Researcher: A tryptophan followed by two phenylalanines stands out in one loop of our target, the AA1-like domain-containing protein from Amniculicola lignicola CBS 123094.

The target sequence is: MKSFITAALIATALAAPANLEKRRSGTVTVFNNANYGGGSASFTIDLASDNKCRTLPAGIAGQVSSVRLLPTNSYVYCQLSATTNCDTSQGSTWFFSVDVPNLASSDYAFDNRAQSIWCSDNGA

The starting nanobody, numbered sequentially along its chain, is: QVQLVESGGGSVQAGGSLRLSCAASGSISSIYFMAWFRQAPGKGREGVAVIDKRTNYADAVKGRFTISQDNAKNTLYLQMNSLKPEDTAMYYCAALRRGSPFAPVGSDSNYQYWGQGTQVTVSS

This is the structural model for those sequences.
Amino acid sequence: MKSFITAALIATALAAPANLEKRRSGTVTVFNNANYGGGSASFTIDLASDNKCRTLPAGIAGQVSSVRLLPTNSYVYCQLSATTNCDTSQGSTWFFSVDVPNLASSDYAFDNRAQSIWCSDNGA
Amino acid sequence: QVQLVESGGGSVQAGGSLRLSCAASGSISSIYFMAWFRQAPGKGREGVAVIDKRTNYADAVKGRFTISQDNAKNTLYLQMNSLKPEDTAMYYCAALRRGSPFAPVGSDSNYQYWGQGTQVTVSS
């Protein structure tokens, strides 16, 4: 969570866990207007988590028109779903690993439909 | 360096079922996603299903088709139930190589390796 805790860090009184490998792969931001405009919500992608699903906040759920994936090494991919729990039975996007400037485009056809987002890594 | 071989196609009446298989061999550790695509005569090739840490389907097949894989045998499957005449197409197995960002994963331009295809024909 607070990456610059530095490790404080490193508080000498604690034994560090062996082999702690933690991959943080960036931030995903959803926007209520196309082309990354309007209100937004941001999520840190934490690849160490078993639960990769995020329910969108009530202020933006059902109103997402664009998505930005920043900053990544191109290893992150996401999927938007029309349910609050990332179940795809009511519709979803395909996985994508690039910014989506307009969810209304025929590649996605998902404008104003997202209620949740699921993100993971591409295994690089 | 990756070879993909499909099997299991054939002719079936509407409402019937088929199960497709795709055997992968060669440099399989370089594969990120395996997917099924299909191409009806005179149409572009479209994504049907993709699997990685979770499954992803075209809207037209959700609830009727199930993608799965057997990693011990490097084999991808597509169980197709409740088949309709509009499912008639050449079905292709495809693989996307690790390390590249991708547009929506259902786009055929993302994929480097392709099988020869297996024909599925659904009659009324």

How do the two meet?

Modeller: The binder's CDR2 and CDR3 cover that loop, the target's Trp94, Phe95 and Phe96, while CDR1 reaches the target's Tyr77 and Asn122. Every structure and outcome here is computed, with nothing measured. Each variant is compared with the running best, initially the starting design.

Researcher: In the binder's CDR1, Phe33 rests against the target's Tyr77 and Phe95. In CDR3, Ala103 grazes the target's Phe95, Phe96 and Val98. Would Phe33 to Trp with Ala103 to Leu make the binder better?

Modeller: Probably not; it looks worse. Both keep their partners, and the binder's Pro104 gains contact with the target's Phe96. The contacts don't explain the decline.

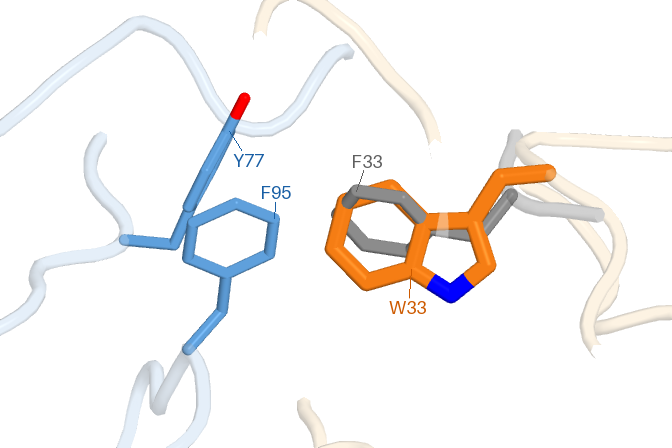
Phe33 to Trp beside the target's Tyr77 and Phe95, with the old side chain gray, the new one orange and target residues blue. Only one of the repeated predictions is pictured each time, with dashes for its possible hydrogen bonds; the text follows the consensus of the predictions, so the two can differ.

Researcher: In CDR2, Lys53 touches the target's Trp118, hydrogen-bonds to Ser120 and forms a salt bridge with Asp121. Arg54 hydrogen-bonds to the target's Gln79 and Cys86 backbone and lies against Phe95 and Trp118. CDR3's Pro104 meets the target's Tyr108. Could Lys53 to Ile, Arg54 to Tyr and Pro104 to Phe boost binding?

Modeller: No, they likely reduce it greatly. No reliable complex emerges. Losing both charged CDR2 side chains may matter, but no single mutation can be blamed.

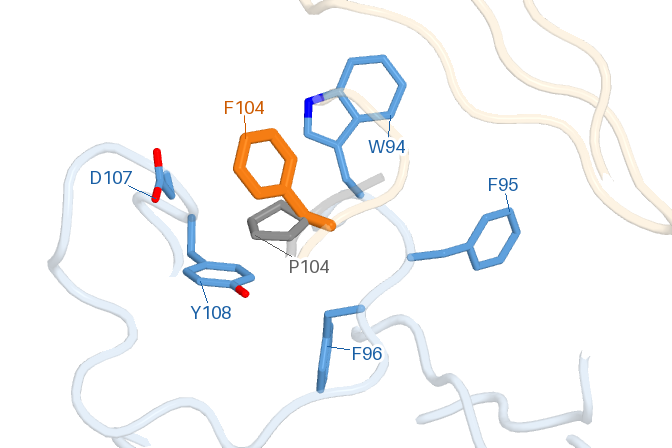
Pro104 to Phe near the target's Trp94, Phe95, Phe96, Asp107 and Tyr108.

Researcher: CDR3's Phe102 nestles among the target's Tyr77, Phe95, Phe96 and Ser97, and its backbone hydrogen-bonds to Ser97. Is Phe102 to Tyr something I'd regret ordering?

Modeller: Probably; predicted binding gets worse. The tyrosine only skims Ser97, although the binder's Tyr32 picks up the target's Gly123. The added hydroxyl presumably finds no room or partner in this largely aromatic niche.

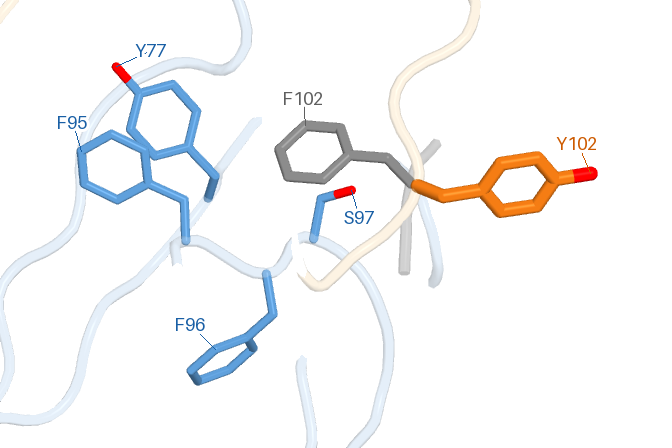
Phe102 to Tyr with the target's Tyr77, Phe95, Phe96 and Ser97.

Researcher: Arg98, also in CDR3, brushes the target's Asn122, Gly123 and Ala124. How's binding affected by Arg98 to Tyr?

Modeller: It isn't, really, in the prediction. The tyrosine just grazes Asn122, suggesting that this peripheral side chain contributes little.

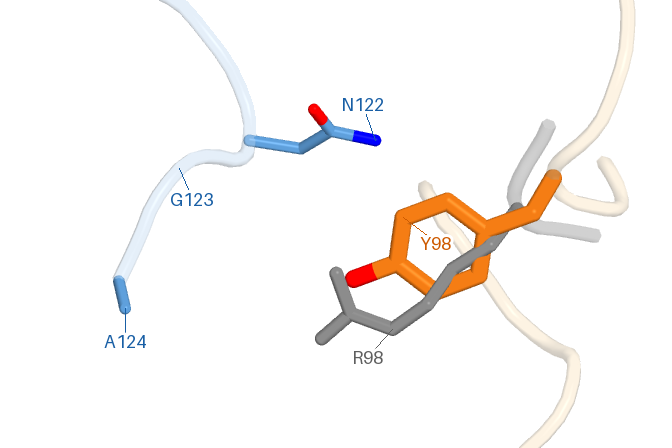
Arg98 to Tyr near the target's Asn122, Gly123 and Ala124.

Researcher: CDR1's Tyr32 leans on the target's Tyr77 and Asn122, hydrogen-bonding to the latter's backbone. In CDR2, Arg54 holds the target's Gln79, Cys86, Phe95 and Trp118, and Asp59 skims Ser92. Would Tyr32 to Trp, Arg54 to Phe and Asp59 to Asn be better?

Modeller: Probably not; it looks unchanged. Trp32 lies against the target's Tyr75 and Tyr77, and Phe54 against Phe95, Trp118 and Ser120. Asn59 hydrogen-bonds to the target's Ser92 backbone, and the binder's Asp52 to Asn122. These gains may offset the hydrogen bonds lost.

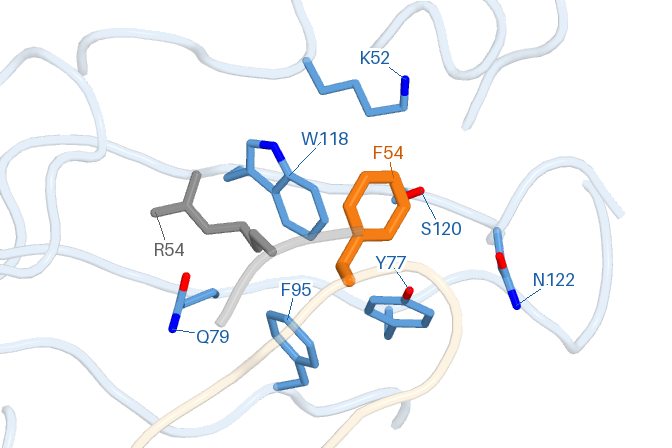
Arg54 to Phe among the target's Tyr77, Gln79, Phe95, Trp118 and Ser120.

Researcher: In CDR3, Arg98 brushes the target's C-terminus and Pro101 touches its Ser74. Val105 covers the target's Trp94 and Phe95, with a backbone-to-backbone hydrogen bond to Phe95. Could Arg98 to Pro, Pro101 to Ser and Val105 to Thr strengthen binding?

Modeller: No, they likely weaken it sharply. The binder shifts position. Pro98 has no stable contact, Ser101 bonds to the target's Tyr75 backbone, and Thr105 touches Phe95 and Phe96 without the backbone bond. The binder's Phe33 leaves Tyr77 and Phe95, and its Lys53 nears the target's like-charged Lys52. Moving a proline may reshape the loop, though the causes can't be separated.

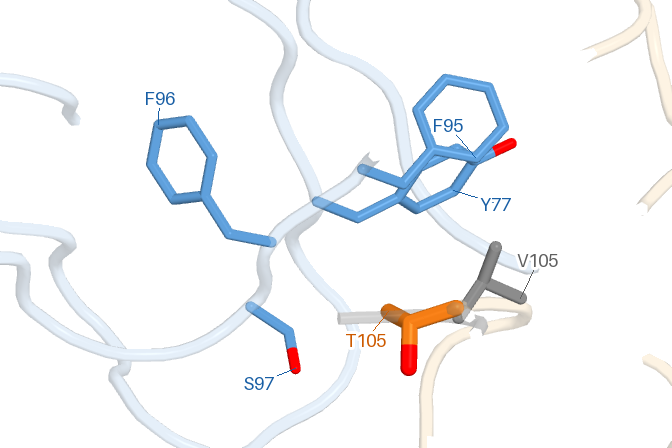
Val105 to Thr near the target's Tyr77, Phe95, Phe96 and Ser97, with the old binder laid onto the new pose.

Researcher: CDR2's Asn56, like Val105, sits against the target's Trp94 and Phe95 and hydrogen-bonds to the Phe95 backbone. Would I regret Asn56 to Phe with Val105 to Lys?

Modeller: Probably; predicted binding gets much worse. Phe56 makes only glancing contacts, Lys105 turns to the target's Asp107, and both bonds to Phe95 disappear. The binder's Ala58 also leaves Trp94. Bulk or charge may prevent a close approach here.

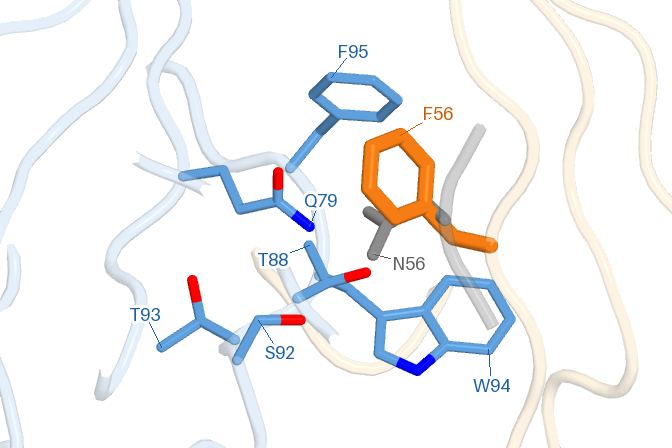
Asn56 to Phe near the target's Gln79, Trp94 and Phe95.

Researcher: Tyr32 and Phe33 share the target's Tyr77, and reach its Asn122 and Phe95 respectively. How's binding affected by Tyr32 to Asn with Phe33 to Glu?

Modeller: Very negatively, by prediction. The binder finds no dependable placement. A carboxylate facing aromatic rings is a plausible cause, but it isn't tested alone.

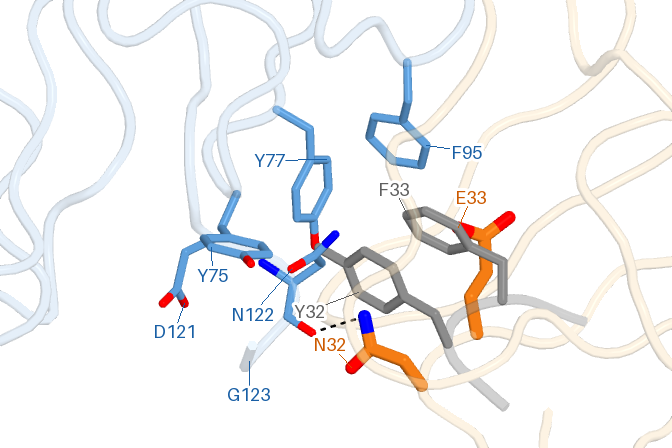
Tyr32 to Asn and Phe33 to Glu near the target's Tyr77, Phe95 and Asn122.

Researcher: Take Tyr32 again, on the target's Tyr77 and Asn122, and Asn56, on its Trp94 and Phe95. Would Tyr32 to Lys with Asn56 to Leu be an improvement?

Modeller: Probably not; it looks about level. Lys32 keeps both packing partners and hydrogen-bonds to the target's Asp121 backbone. Leu56 keeps both rings without the hydrogen bond, while the binder's Ala58 loses Trp94. Aliphatic carbon seems an adequate substitute at both positions.

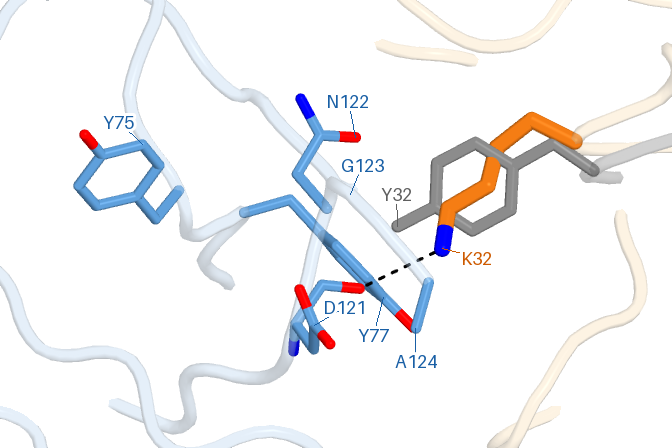
Tyr32 to Lys with the target's Tyr77, Asp121 and Asn122.

Researcher: Arg54 bonds to the target's Gln79 and Cys86 while lying on Phe95 and Trp118. Could Arg54 to Ile alone boost binding?

Modeller: No, it likely cuts binding severely, leaving no credible docking. A short, branched side chain presumably matches neither arginine's hydrogen bonds nor the flat face that arginine and phenylalanine offer the rings.

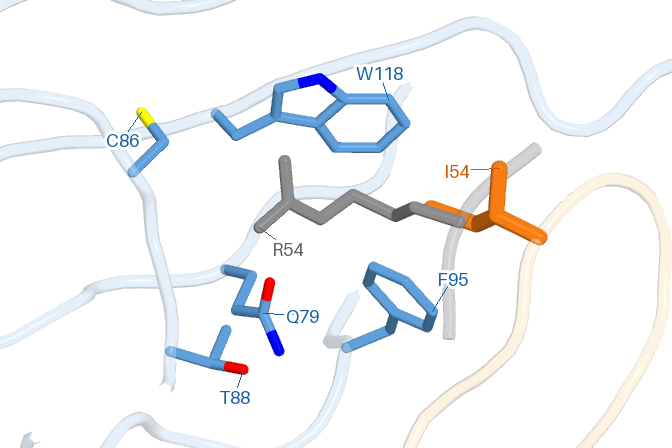
Arg54 to Ile with the target's Gln79, Cys86, Phe95 and Trp118.

Researcher: At that same position, with those same partners, is Arg54 to Ser one I'd regret?

Modeller: Probably; binding is predicted to fall, though less than with isoleucine. Serine touches only the target's Phe95. It seems small enough to fit but too short to reach the others.

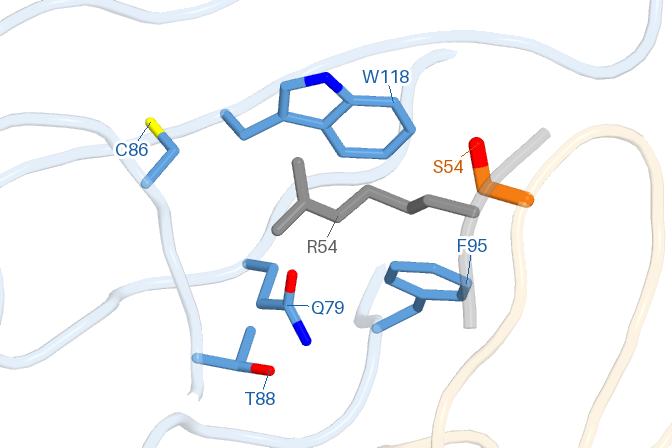
Arg54 to Ser with the target's Gln79, Cys86, Phe95 and Trp118.

Researcher: Next door, Lys53 engages the target's Trp118, Ser120 and Asp121. How's binding affected by Lys53 to Arg?

Modeller: Negatively, in the model. Arginine keeps the Ser120 bond and the salt bridge, and adds a hydrogen bond to the target's Tyr77, but loses Trp118. Charge alone seems insufficient, and the slimmer lysine may fit better.

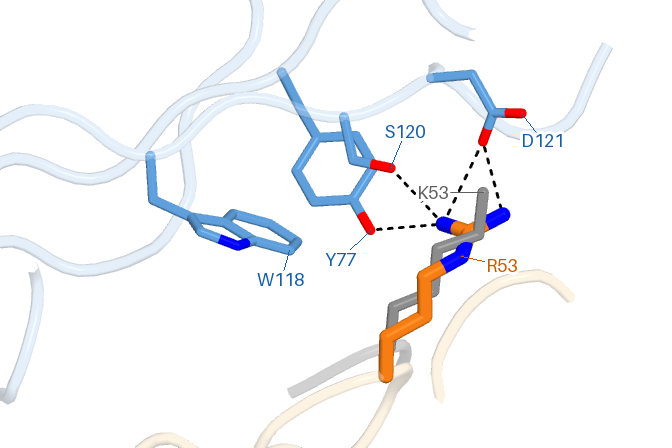
Lys53 to Arg with the target's Tyr77, Trp118, Ser120 and Asp121.

Researcher: CDR3's Gly106 hardly reaches the target's Trp94. Would Gly106 to Asp make the binder better?

Modeller: Probably not; it looks unchanged. Aspartate touches and hydrogen-bonds to Trp94, but the cost of shedding water from its charge may cancel the gain.

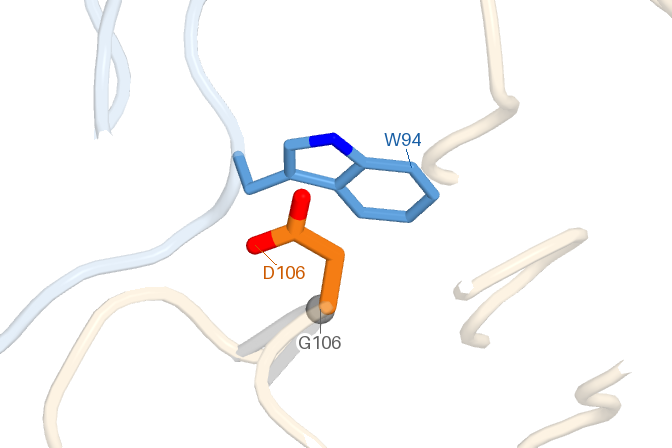
Gly106 to Asp beside the target's Trp94.

Researcher: Pro101, in CDR3, rests on the target's Ser74. Could Pro101 to Thr boost binding?

Modeller: Yes, it likely does, and this variant becomes the running best. Threonine touches the same Ser74, so that contact doesn't explain the gain. Releasing proline's backbone constraint may help the loop settle.

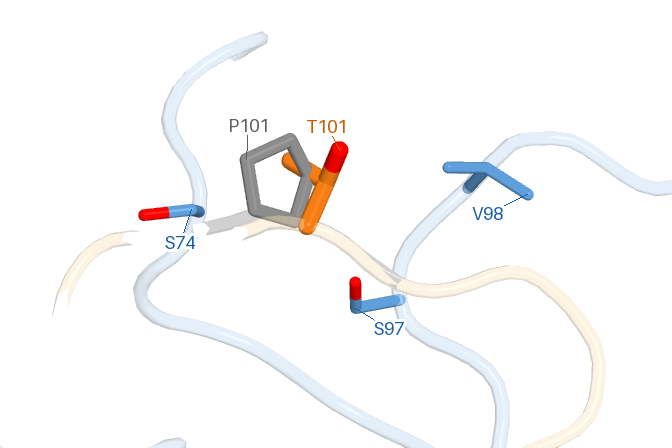
Pro101 to Thr near the target's Ser74, Ser97 and Val98.

Researcher: With Thr101 carried forward, Pro104 meets the target's Trp94, Asp107 and Tyr108, and Arg54 keeps its partners. Would I regret Arg54 to Val with Pro104 to Trp?

Modeller: Probably; predicted binding gets far worse, with no trustworthy complex. Valine may repeat isoleucine's problem, and tryptophan may crowd its neighbours, but either could be responsible.

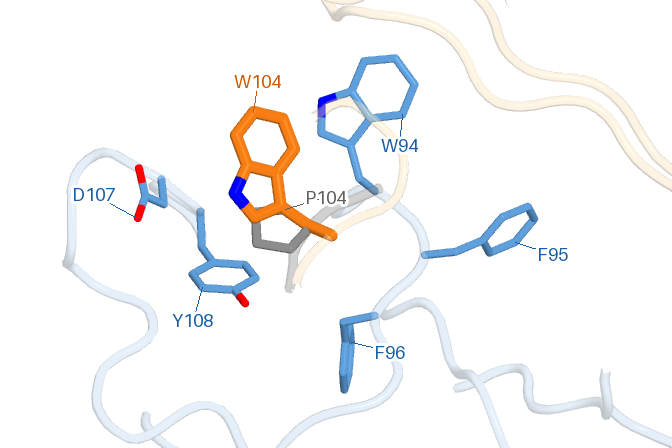
Pro104 to Trp near the target's Trp94, Phe95, Phe96, Asp107 and Tyr108.

Researcher: Phe33 lies on the target's Tyr77 and Phe95, Asn56 holds its Trp94 and Phe95, and Gly106 skims Trp94. How's binding affected by Phe33 to Leu, Asn56 to Ala and Gly106 to Ser?

Modeller: Positively, by prediction, so all three join the running best. Leu33 has no persistent contact, Ala56 keeps both rings, and Ser106 touches and hydrogen-bonds to Trp94. The binder's Val50 gains the target's Phe95 and Lys53 gains Trp118, while framework Lys62 loses its bonds to the target's Thr88 and Ser92. Smaller side chains at 33 and 56 may allow closer seating, but no mutation earns the credit alone.

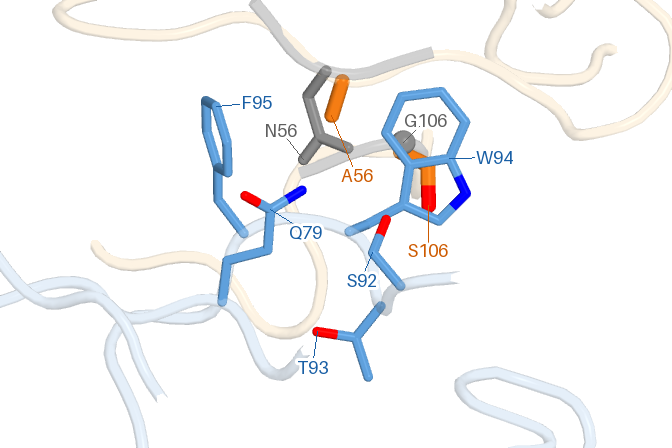
Asn56 to Ala and Gly106 to Ser near the target's Gln79, Trp94 and Phe95.

Researcher: Tyr32 now touches the target's Asn122 and Gly123, bonding to the Asn122 backbone. Val105 still covers Trp94 and Phe95. Would Tyr32 to Leu with Val105 to Ala be better?

Modeller: Probably, yes, and both enter the running best. Leu32 rests on the target's Tyr77 and Asn122, while Ala105 stays on Phe95 and keeps their backbone bond. Leu33 now reaches Tyr77 and Phe95, although Ala56 loses Phe95, and Ser106 and Lys53 lose hydrogen bonds to Trp94 and Asp121 respectively. Together, the trimmed side chains may let CDR1 fit more snugly.

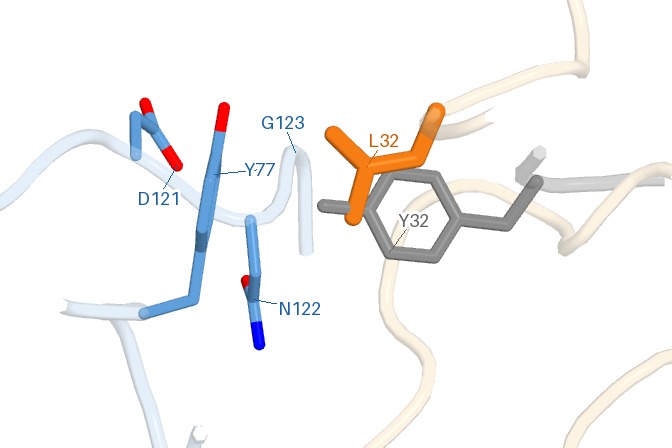
Tyr32 to Leu with the target's Tyr77, Asp121, Asn122 and Gly123.

Researcher: CDR2's Tyr57 grazes the target's Trp94. In CDR3, Ser100's backbone bonds to the target's Asn122, and Phe102 fills the niche by Tyr77, Phe95, Phe96 and Ser97. Could Tyr57 to Ser, Ser100 to Thr and Phe102 to Ile boost binding?

Modeller: No, binding likely stays level, and the running best stands. Ser57 still grazes Trp94, Thr100 loses the hydrogen bond, and Ile102 preserves phenylalanine's contacts. The niche apparently needs a nonpolar occupant, though not necessarily a ring.

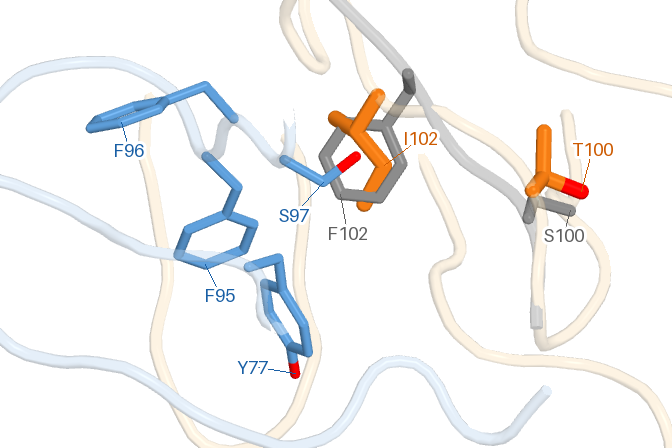
Phe102 to Ile and Ser100 to Thr near the target's Tyr77, Phe95, Phe96 and Ser97.

Researcher: Which design comes out best overall?

Modeller: The one combining Tyr32 to Leu, Phe33 to Leu, Asn56 to Ala, Pro101 to Thr, Val105 to Ala and Gly106 to Ser. It is predicted to be far better than the start, with a confidently modelled interface.

Its sequence is: QVQLVESGGGSVQAGGSLRLSCAASGSISSILLMAWFRQAPGKGREGVAVIDKRTAYADAVKGRFTISQDNAKNTLYLQMNSLKPEDTAMYYCAALRRGSTFAPASSDSNYQYWGQGTQVTVSS

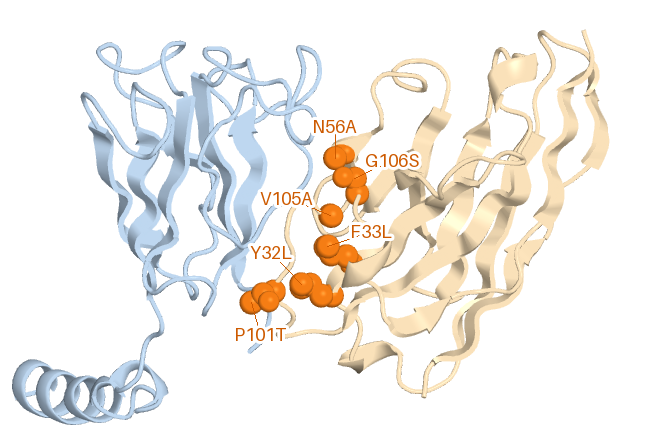
The final complex, with the target pale blue, the binder pale orange and side chains that differ from the start as orange spheres.

Researcher: What does this target want from a binder?

Modeller: The predictions favor close, mostly nonpolar cover of the target's Tyr77, Trp94 and Phe95, secured by backbone hydrogen bonds from binder position 102 to Ser97 and from 105 to Phe95. They favor phenylalanine, or possibly isoleucine, at 102, and arginine at 54 to span the target's Gln79, Cys86, Phe95 and Trp118. Lysine is preferred to arginine at 53, and threonine to proline at 101. Around these, modest side chains do well in combination: leucines at 32 and 33, alanines at 56 and 105, and serine at 106.

They disfavor short or branched residues at 54 and tyrosine at 102. Less certainly, because these come with other mutations, they disfavor charge at 33 or 105 and large rings at 56 or 104. An extra hydrogen bond alone is no assurance of better predicted binding.